Target: DUF3945 domain-containing protein from Carboxylicivirga linearis
Target sequence: RMYIPDQFMGHTFTNEEKTALINDRNMGKVIELQDLSGKKDKYFIGVDSKTNEIIPLKQKNINLSDKIKGVGLSEEQKQTLMNGGKVNLQGMTGKNDKKFSATLQVDPAGRTIAFSDFKQAKKQQVKEENTETVKKGKGIKVG
Starting binder, a 78-residue minibinder: MSEEELLSEEDREVLKFLIELYATVDKAAERYRKLAEEMGAPKKVIYEVPQNPQQIQTEIYNLYEDYKQYIKERRERQ

Structure prediction before any mutation:
Amino acid sequence: RMYIPDQFMGHTFTNEEKTALINDRNMGKVIELQDLSGKKDKYFIGVDSKTNEIIPLKQKNINLSDKIKGVGLSEEQKQTLMNGGKVNLQGMTGKNDKKFSATLQVDPAGRTIAFSDFKQAKKQQVKEENTETVKKGKGIKVG
Amino acid sequence: MSEEELLSEEDREVLKFLIELYATVDKAAERYRKLAEEMGAPKKVIYEVPQNPQQIQTEIYNLYEDYKQYIKERRERQ
Repeated sequence: RMYIPDQFMGHTFTNEEKTALINDRNMGKVIELQDLSGKKDKYFIGVDSKTNEIIPLKQKNINLSDKIKGVGLSEEQKQTLMNGGKVNLQGMTGKNDKKFSATLQVDPAGRTIAFSDFKQAKKQQVKEENTETVKKGKGIKVG
Repeated sequence: MSEEELLSEEDREVLKFLIELYATVDKAAERYRKLAEEMGAPKKVIYEVPQNPQQIQTEIYNLYEDYKQYIKERRERQ
């Protein structure tokens, strides 16, 4: 269905990497790529949900804030996010001042921090929490 | 001998142009980001504009690969 090329920007994808891109639209790690200018840099890699295109996002273009939704990030959590990993963050404050938890990960195609696996005590869920980080722009630096 | 060494001069010029275009976008985006930061622009303005150059570079890369595929298909036609 979705086509993932064997090579991209000088990198040969492993089967595990292809599986992650197909299933999660996010490789889940940072790798070194070589651009058309011959420059090597570290990139997150995702897949655009509308076009199915592979989206490289330079690691250096992501600048994490110390807090997300009122909850501070440890240095280990920042390192995990900056390396493409997932962080479960609890105690965040949602739109109705309700506490919630979610899994955070850099979303290369959206160029933002994506939220998933929401858990909230007993209030309605906010279906579109992914877009909140883009709309706020203060707590999460992208780019 | 590599496939790139068998390219016509015209094909080399097209591919070279795309590489130069890619590099120009990168340089412009880096320059914009530095200037905007120096002027104290809000993070939204800094981030949204630099993100667009990465999207543009992805499209240039895809066009470069598409043109290489076009060259290969043209040379395979009898």

Every structure and every binding effect described here is a computational prediction, not a laboratory measurement.

## Gln51 to Val

Once the Gln51 to Val variant is adopted, the binder is predicted to bind the target about as before, so the running best remains the starting design. Gln51, in the binder's second helix, has no steady target contact. Val51 only grazes the target's Arg111, while the pose shifts and the backbones of binder Tyr47 and Val49 each gain a hydrogen bond to Arg111. These gains bring no clear predicted benefit, and the contacts don't show why.

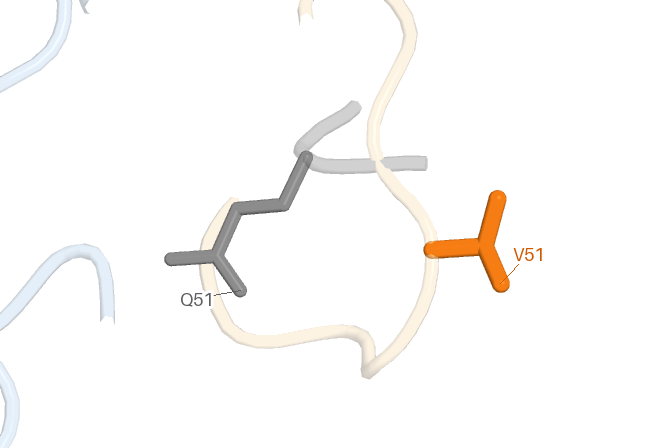
Gln51 to Val, with the old side chain in gray and the new one in orange; target residues would be blue, but none is close enough to be drawn. Dashes in these pictures mark polar contacts in a single prediction; the text goes by what most predictions agree on, which may be fewer bonds.

## Lys43 to Val

When introduced into this binder, Lys43 to Val has no clear effect on predicted binding, and Lys43 stays. This second-helix lysine brushes the target's Asn63; Val43 has no steady contact, and the pose shifts. Probably so light a touch contributes little in this design.

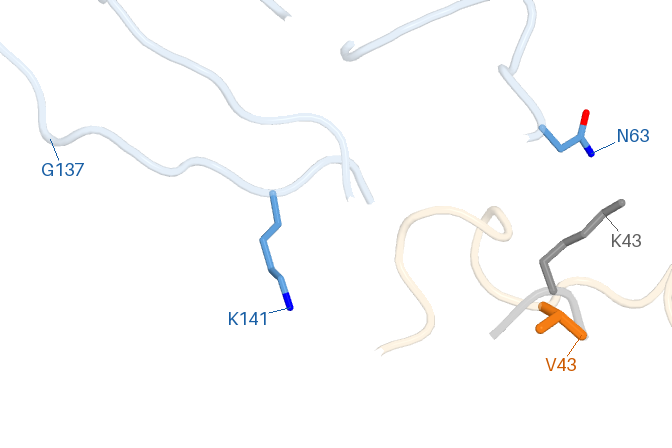
Lys43 to Val, with target residues Asn63, Gly137 and Lys141.

## Ile60 to Glu

The Ile60 to Glu change seems to hurt: predicted binding is plainly worse, and the mutation is not kept. Ile60, in the second helix, lies at the edge of the target's Leu36. The variant has no reliable predicted pose, so Glu60's own contacts can't be read. A likely reason is that a charged side chain is a poor neighbor for greasy Leu36.

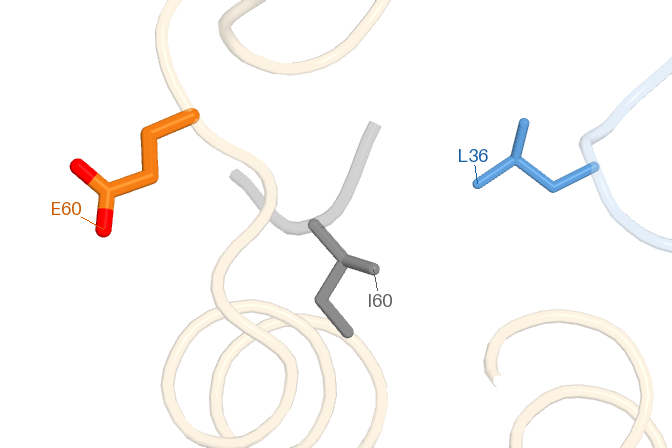
Ile60 to Glu, laid onto the earlier design's pose, with target residue Leu36.

## Tyr64 to Arg with Glu76 to Arg

Once the Tyr64 to Arg and Glu76 to Arg variant is adopted, the binder is predicted to bind the target more loosely, and the running best stands. Tyr64, in the second helix, rests its ring against the target's Leu36; Glu76, farther along that helix, has no steady contact. Neither arginine can be placed with confidence. Losing the aromatic contact may explain the drop, but the two mutations are not separated here.

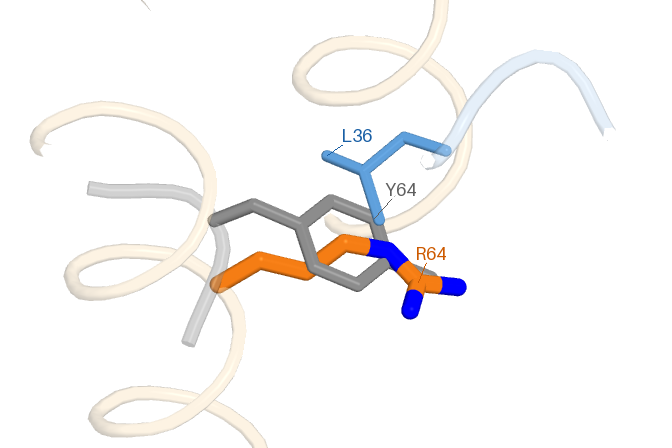
Tyr64 to Arg, with target residue Leu36.

## Tyr61 to Phe

When introduced into this binder, Tyr61 to Phe impairs predicted binding, so the tyrosine is retained. From the second helix, Tyr61 packs against the target's Phe8, Met9 and Leu36, and its side chain hydrogen-bonds to the backbone of Met9. Phenylalanine keeps the ring but lacks the hydroxyl, so it cannot make that bond. That is the probable cost, although the variant's pose is too uncertain to show what remains.

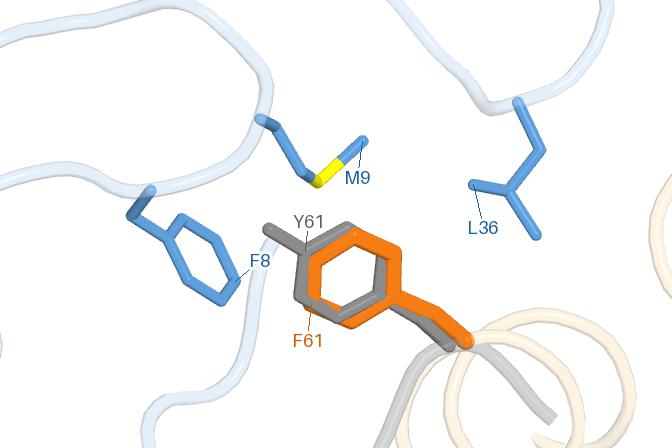
Tyr61 to Phe, with target residues Phe8, Met9 and Leu36.

## Tyr47 to Leu with Tyr64 to Met

The paired Tyr47 to Leu and Tyr64 to Met change seems to hurt, with predicted binding plainly worse, and neither mutation is carried forward. Both tyrosines are in the second helix: Tyr47 lightly touches the target's Asn63, and Tyr64 packs on Leu36. The new pose is unreliable. Both replacements are greasy but not aromatic, so lost ring contacts may matter; which position costs more is unknown.

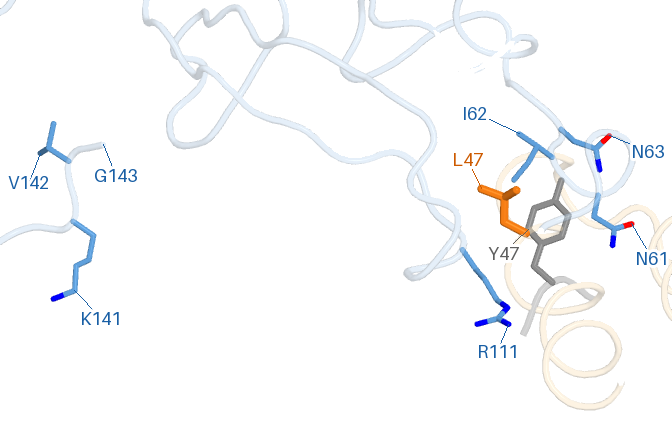
Tyr47 to Leu, with surrounding target residues including Asn61, Ile62, Asn63 and Arg111.

## Gln57 to Glu

Once the Gln57 to Glu variant is adopted, the binder is predicted to bind the target more tightly, and it becomes the running best. Gln57, in the second helix, has no steady contact, whereas Glu57 forms a salt bridge with the target's Lys58. Elsewhere, binder Glu30 gains a salt bridge with Lys60, Arg33 a hydrogen bond to Asn61, and Tyr47 packs on Asn61. The simplest inference is that a negative charge suits this lysine-bearing patch.

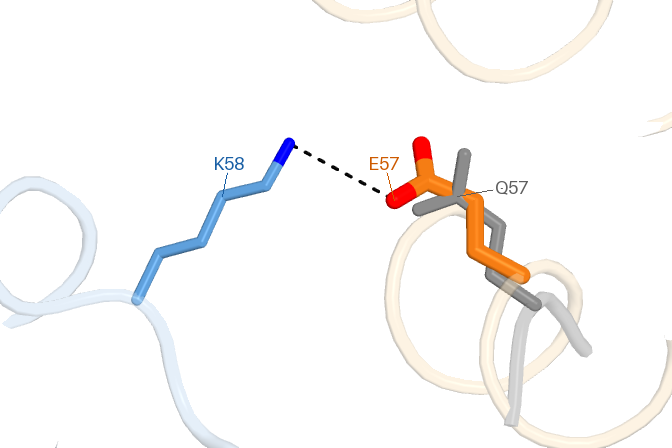
Gln57 to Glu, with target residue Lys58.

## Asp26 to Thr

When introduced into this binder, Asp26 to Thr greatly impairs predicted binding, and Asp26 stays. This first-helix aspartate forms salt bridges with the target's Lys39 and Lys58, despite lying near the like-charged Asp35. Threonine has no charge with which to pair either lysine, which probably accounts for much of the loss. The variant's own pose is not dependable.

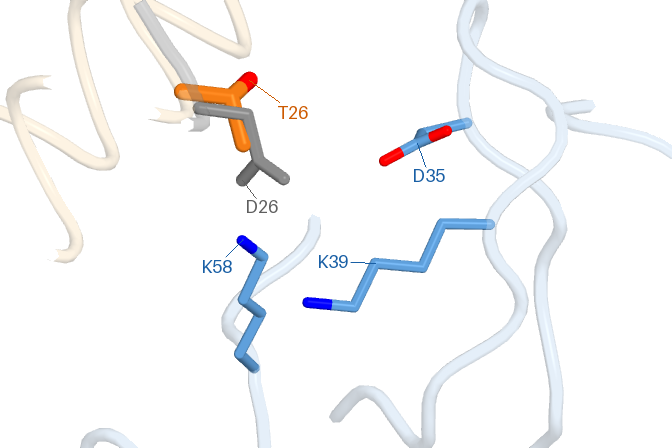
Asp26 to Thr, with target residues Asp35, Lys39 and Lys58.

## Asn62 to Asp

The Asn62 to Asp change seems to hurt; predicted binding is worse and asparagine remains. Asn62, in the second helix, just reaches the target's Glu53. Asp62 puts a second negative charge beside it, and repulsion is the likely problem. Binder Tyr61 also loses its packing on Phe8, although binder Glu59 no longer sits close to Glu53.

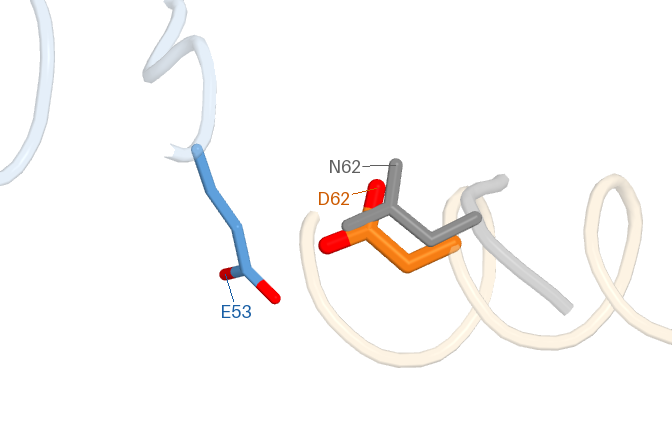
Asn62 to Asp, with target residue Glu53.

## Gln54 to Leu with Gln55 to Glu

Once the Gln54 to Leu and Gln55 to Glu variant is adopted, the binder is predicted to bind the target far more loosely, so both glutamines stay. In the second helix, Gln54 packs on the target's Leu57 and Lys58 and hydrogen-bonds to the Lys58 backbone and to Asn61; Gln55 packs on Arg111. The new pose is unreliable. Leucine cannot replace the side-chain hydrogen bonds, a plausible cause, but this pair alone cannot apportion the damage.

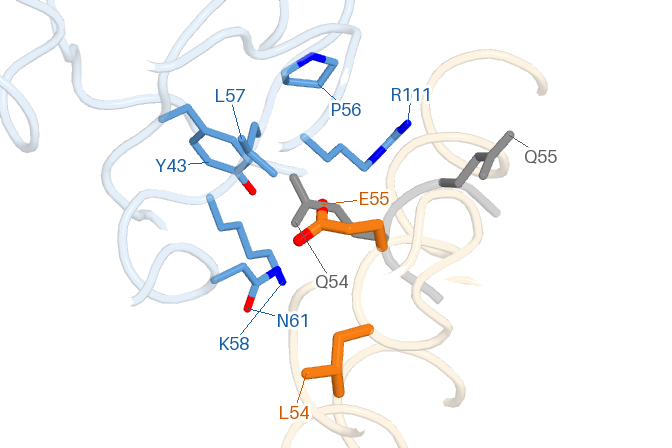
Gln54 to Leu and Gln55 to Glu, laid onto the earlier design's pose, with target residues including Leu57, Lys58, Asn61 and Arg111.

## Gln54 to Met

When introduced into this binder, Gln54 to Met greatly impairs predicted binding, and the running best is unchanged. Here position 54 is tested alone. Methionine is similar in length to glutamine but cannot supply its hydrogen bonds to the Lys58 backbone and Asn61 on the target. Their loss is the likely reason, though the variant has no trustworthy pose.

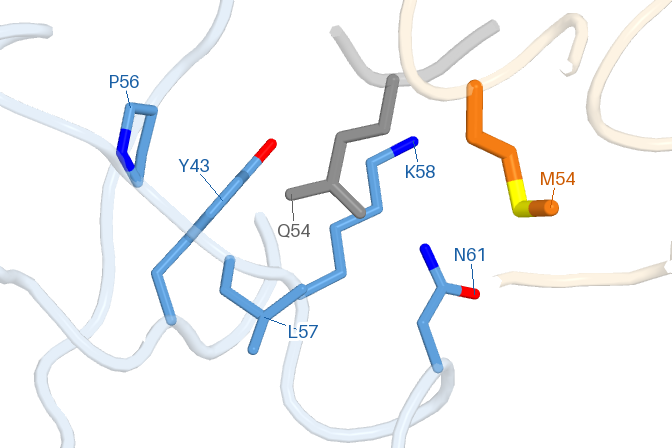
Gln54 to Met, laid onto the earlier design's pose, with target residues including Leu57, Lys58 and Asn61.

## Ala23 to Asn

The Ala23 to Asn change seems to hurt, with predicted binding worse, so alanine is kept. Ala23, in the first helix, skims the target's Ser37, and Asn23 does the same. Binder Lys43 even gains packing on Asn63. The contacts therefore don't explain the loss.

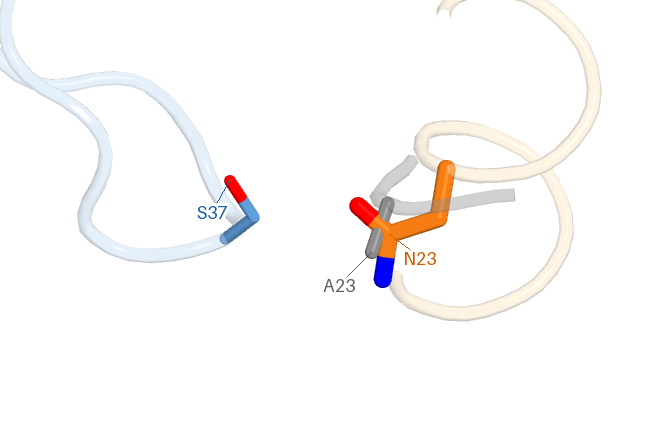
Ala23 to Asn, with target residue Ser37.

## Gln54 to Asn

Once the Gln54 to Asn variant is adopted, the binder is predicted to bind the target more loosely, and Gln54 remains. Asn54 still hydrogen-bonds to the target's backbone, at Pro56 and Lys58, and packs on Leu57. It loses its packing on Lys58 and its hydrogen bond to Asn61, while binder Gln51 loses packing on Arg111 and Lys43 gains packing on Asn63. Asparagine has the same polar group on a shorter side chain, so reach is probably the weakness.

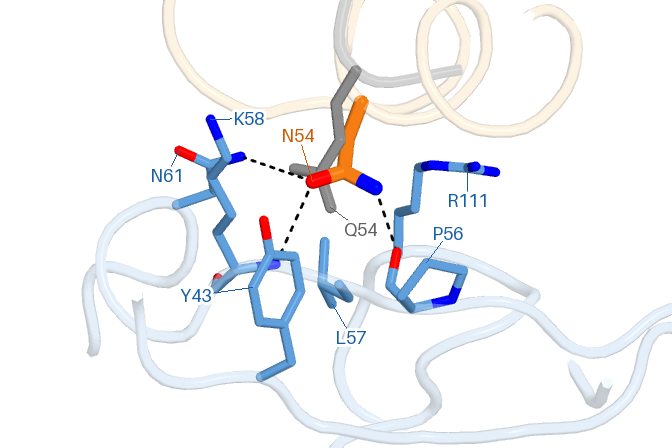
Gln54 to Asn, with target residues including Pro56, Leu57, Lys58 and Asn61.

## Pro50 to Leu

When introduced into this binder, Pro50 to Leu improves predicted binding, and the variant becomes the running best, with Glu57 still in place. Pro50, in the second helix, only skirts the target's Asn61; Leu50 packs on it. Nearby, binder Tyr47 packs on Ile62, and Arg33 packs on Lys60 despite their like charges. The larger, more flexible leucine probably fills this area better.

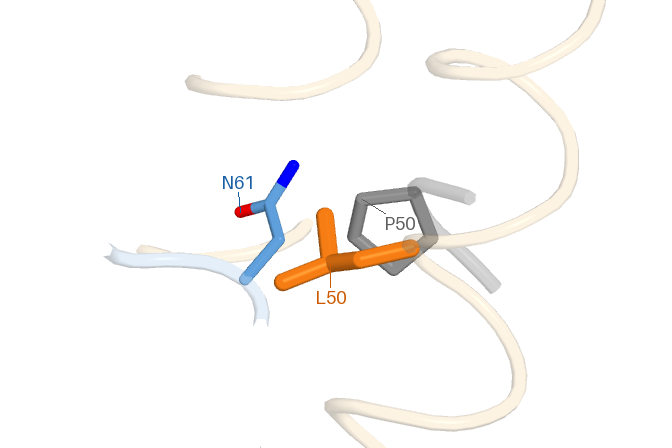
Pro50 to Leu, with target residue Asn61.

## Glu9 to Pro with Pro53 to Leu

The paired Glu9 to Pro and Pro53 to Leu change seems to help: predicted binding is better, and both mutations are carried forward. Glu9 is in the first helix and Pro53 in the second; neither position has a steady target contact before or after. Binder Gln54 gains a hydrogen bond to the Pro56 backbone but loses packing on Asn61. That mixed exchange does not clearly explain the gain, nor does it show which mutation matters.

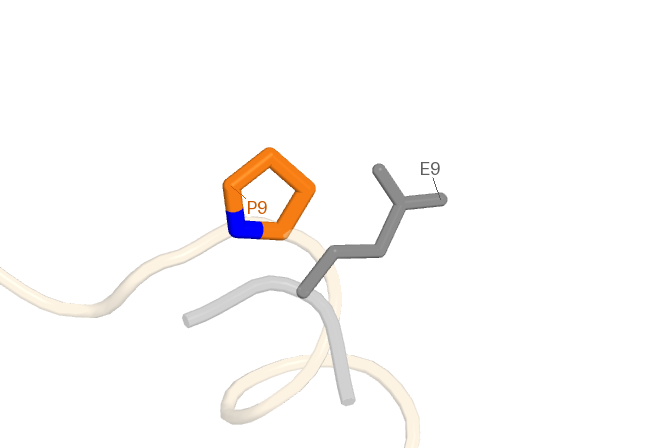
Glu9 to Pro, with no target residue close enough to be drawn.

## Glu48 to Leu

Once the Glu48 to Leu variant is adopted, the binder is predicted to bind the target about as before, and Glu48 is kept. This second-helix position has no steady target contact with either side chain. Binder Glu59 ends up near the like-charged Glu53, but no clear predicted penalty follows.

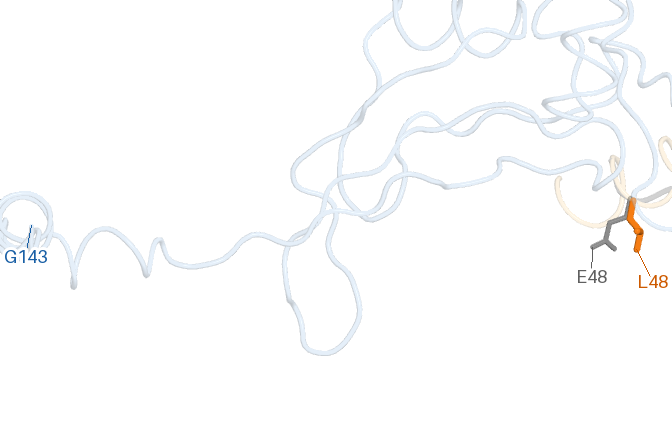
Glu48 to Leu, with target residue Gly143.

## The final design

The overall best is the running best carrying Gln57 to Glu, Pro50 to Leu, Glu9 to Pro and Pro53 to Leu. It is predicted to bind far better than the starting design, with a confident interface.

Final binder: MSEEELLSPEDREVLKFLIELYATVDKAAERYRKLAEEMGAPKKVIYEVLQNLQQIETEIYNLYEDYKQYIKERRERQ

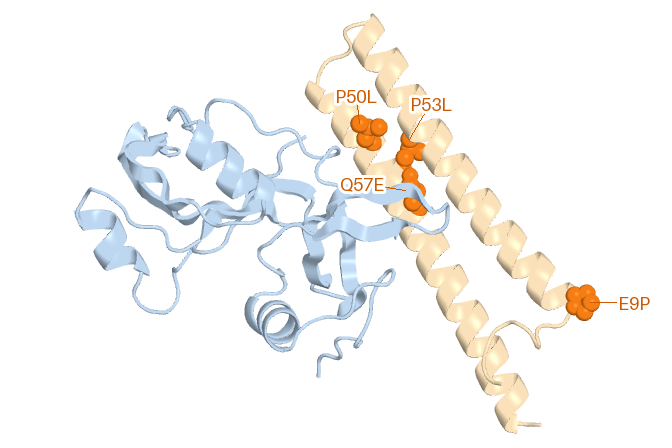
The whole final complex, with the target pale blue, the binder pale orange and the side chains that differ from the start shown as orange spheres.

## What this target wants from a binder

The predictions favor negative charge facing the target's lysines: Asp26 toward Lys39 and Lys58, Glu57 toward Lys58, and Glu30 toward Lys60. Charge needs careful placement, since an added acid at position 62, beside Glu53, is predicted to hurt.

Position 54 favors a side chain that is both long and polar. Leucine, methionine and asparagine all fare worse there, though the leucine variant also changes position 55. Position 61 favors tyrosine, ring and hydroxyl together, over Phe8, Met9 and Leu36. Tyrosine also looks preferable at 64, against Leu36, but both tests there include a second mutation. Near Leu36, glutamate at position 60 is best avoided.

Leucine at position 50 suits the surface around Asn61, where Tyr47 and Arg33 also make contact. Positions 43, 48 and 51 tolerate the single changes tried, each in its own background. Position 23 favors alanine over asparagine for reasons the contacts leave open, and the benefit of Pro9 with Leu53 is predicted only for the pair.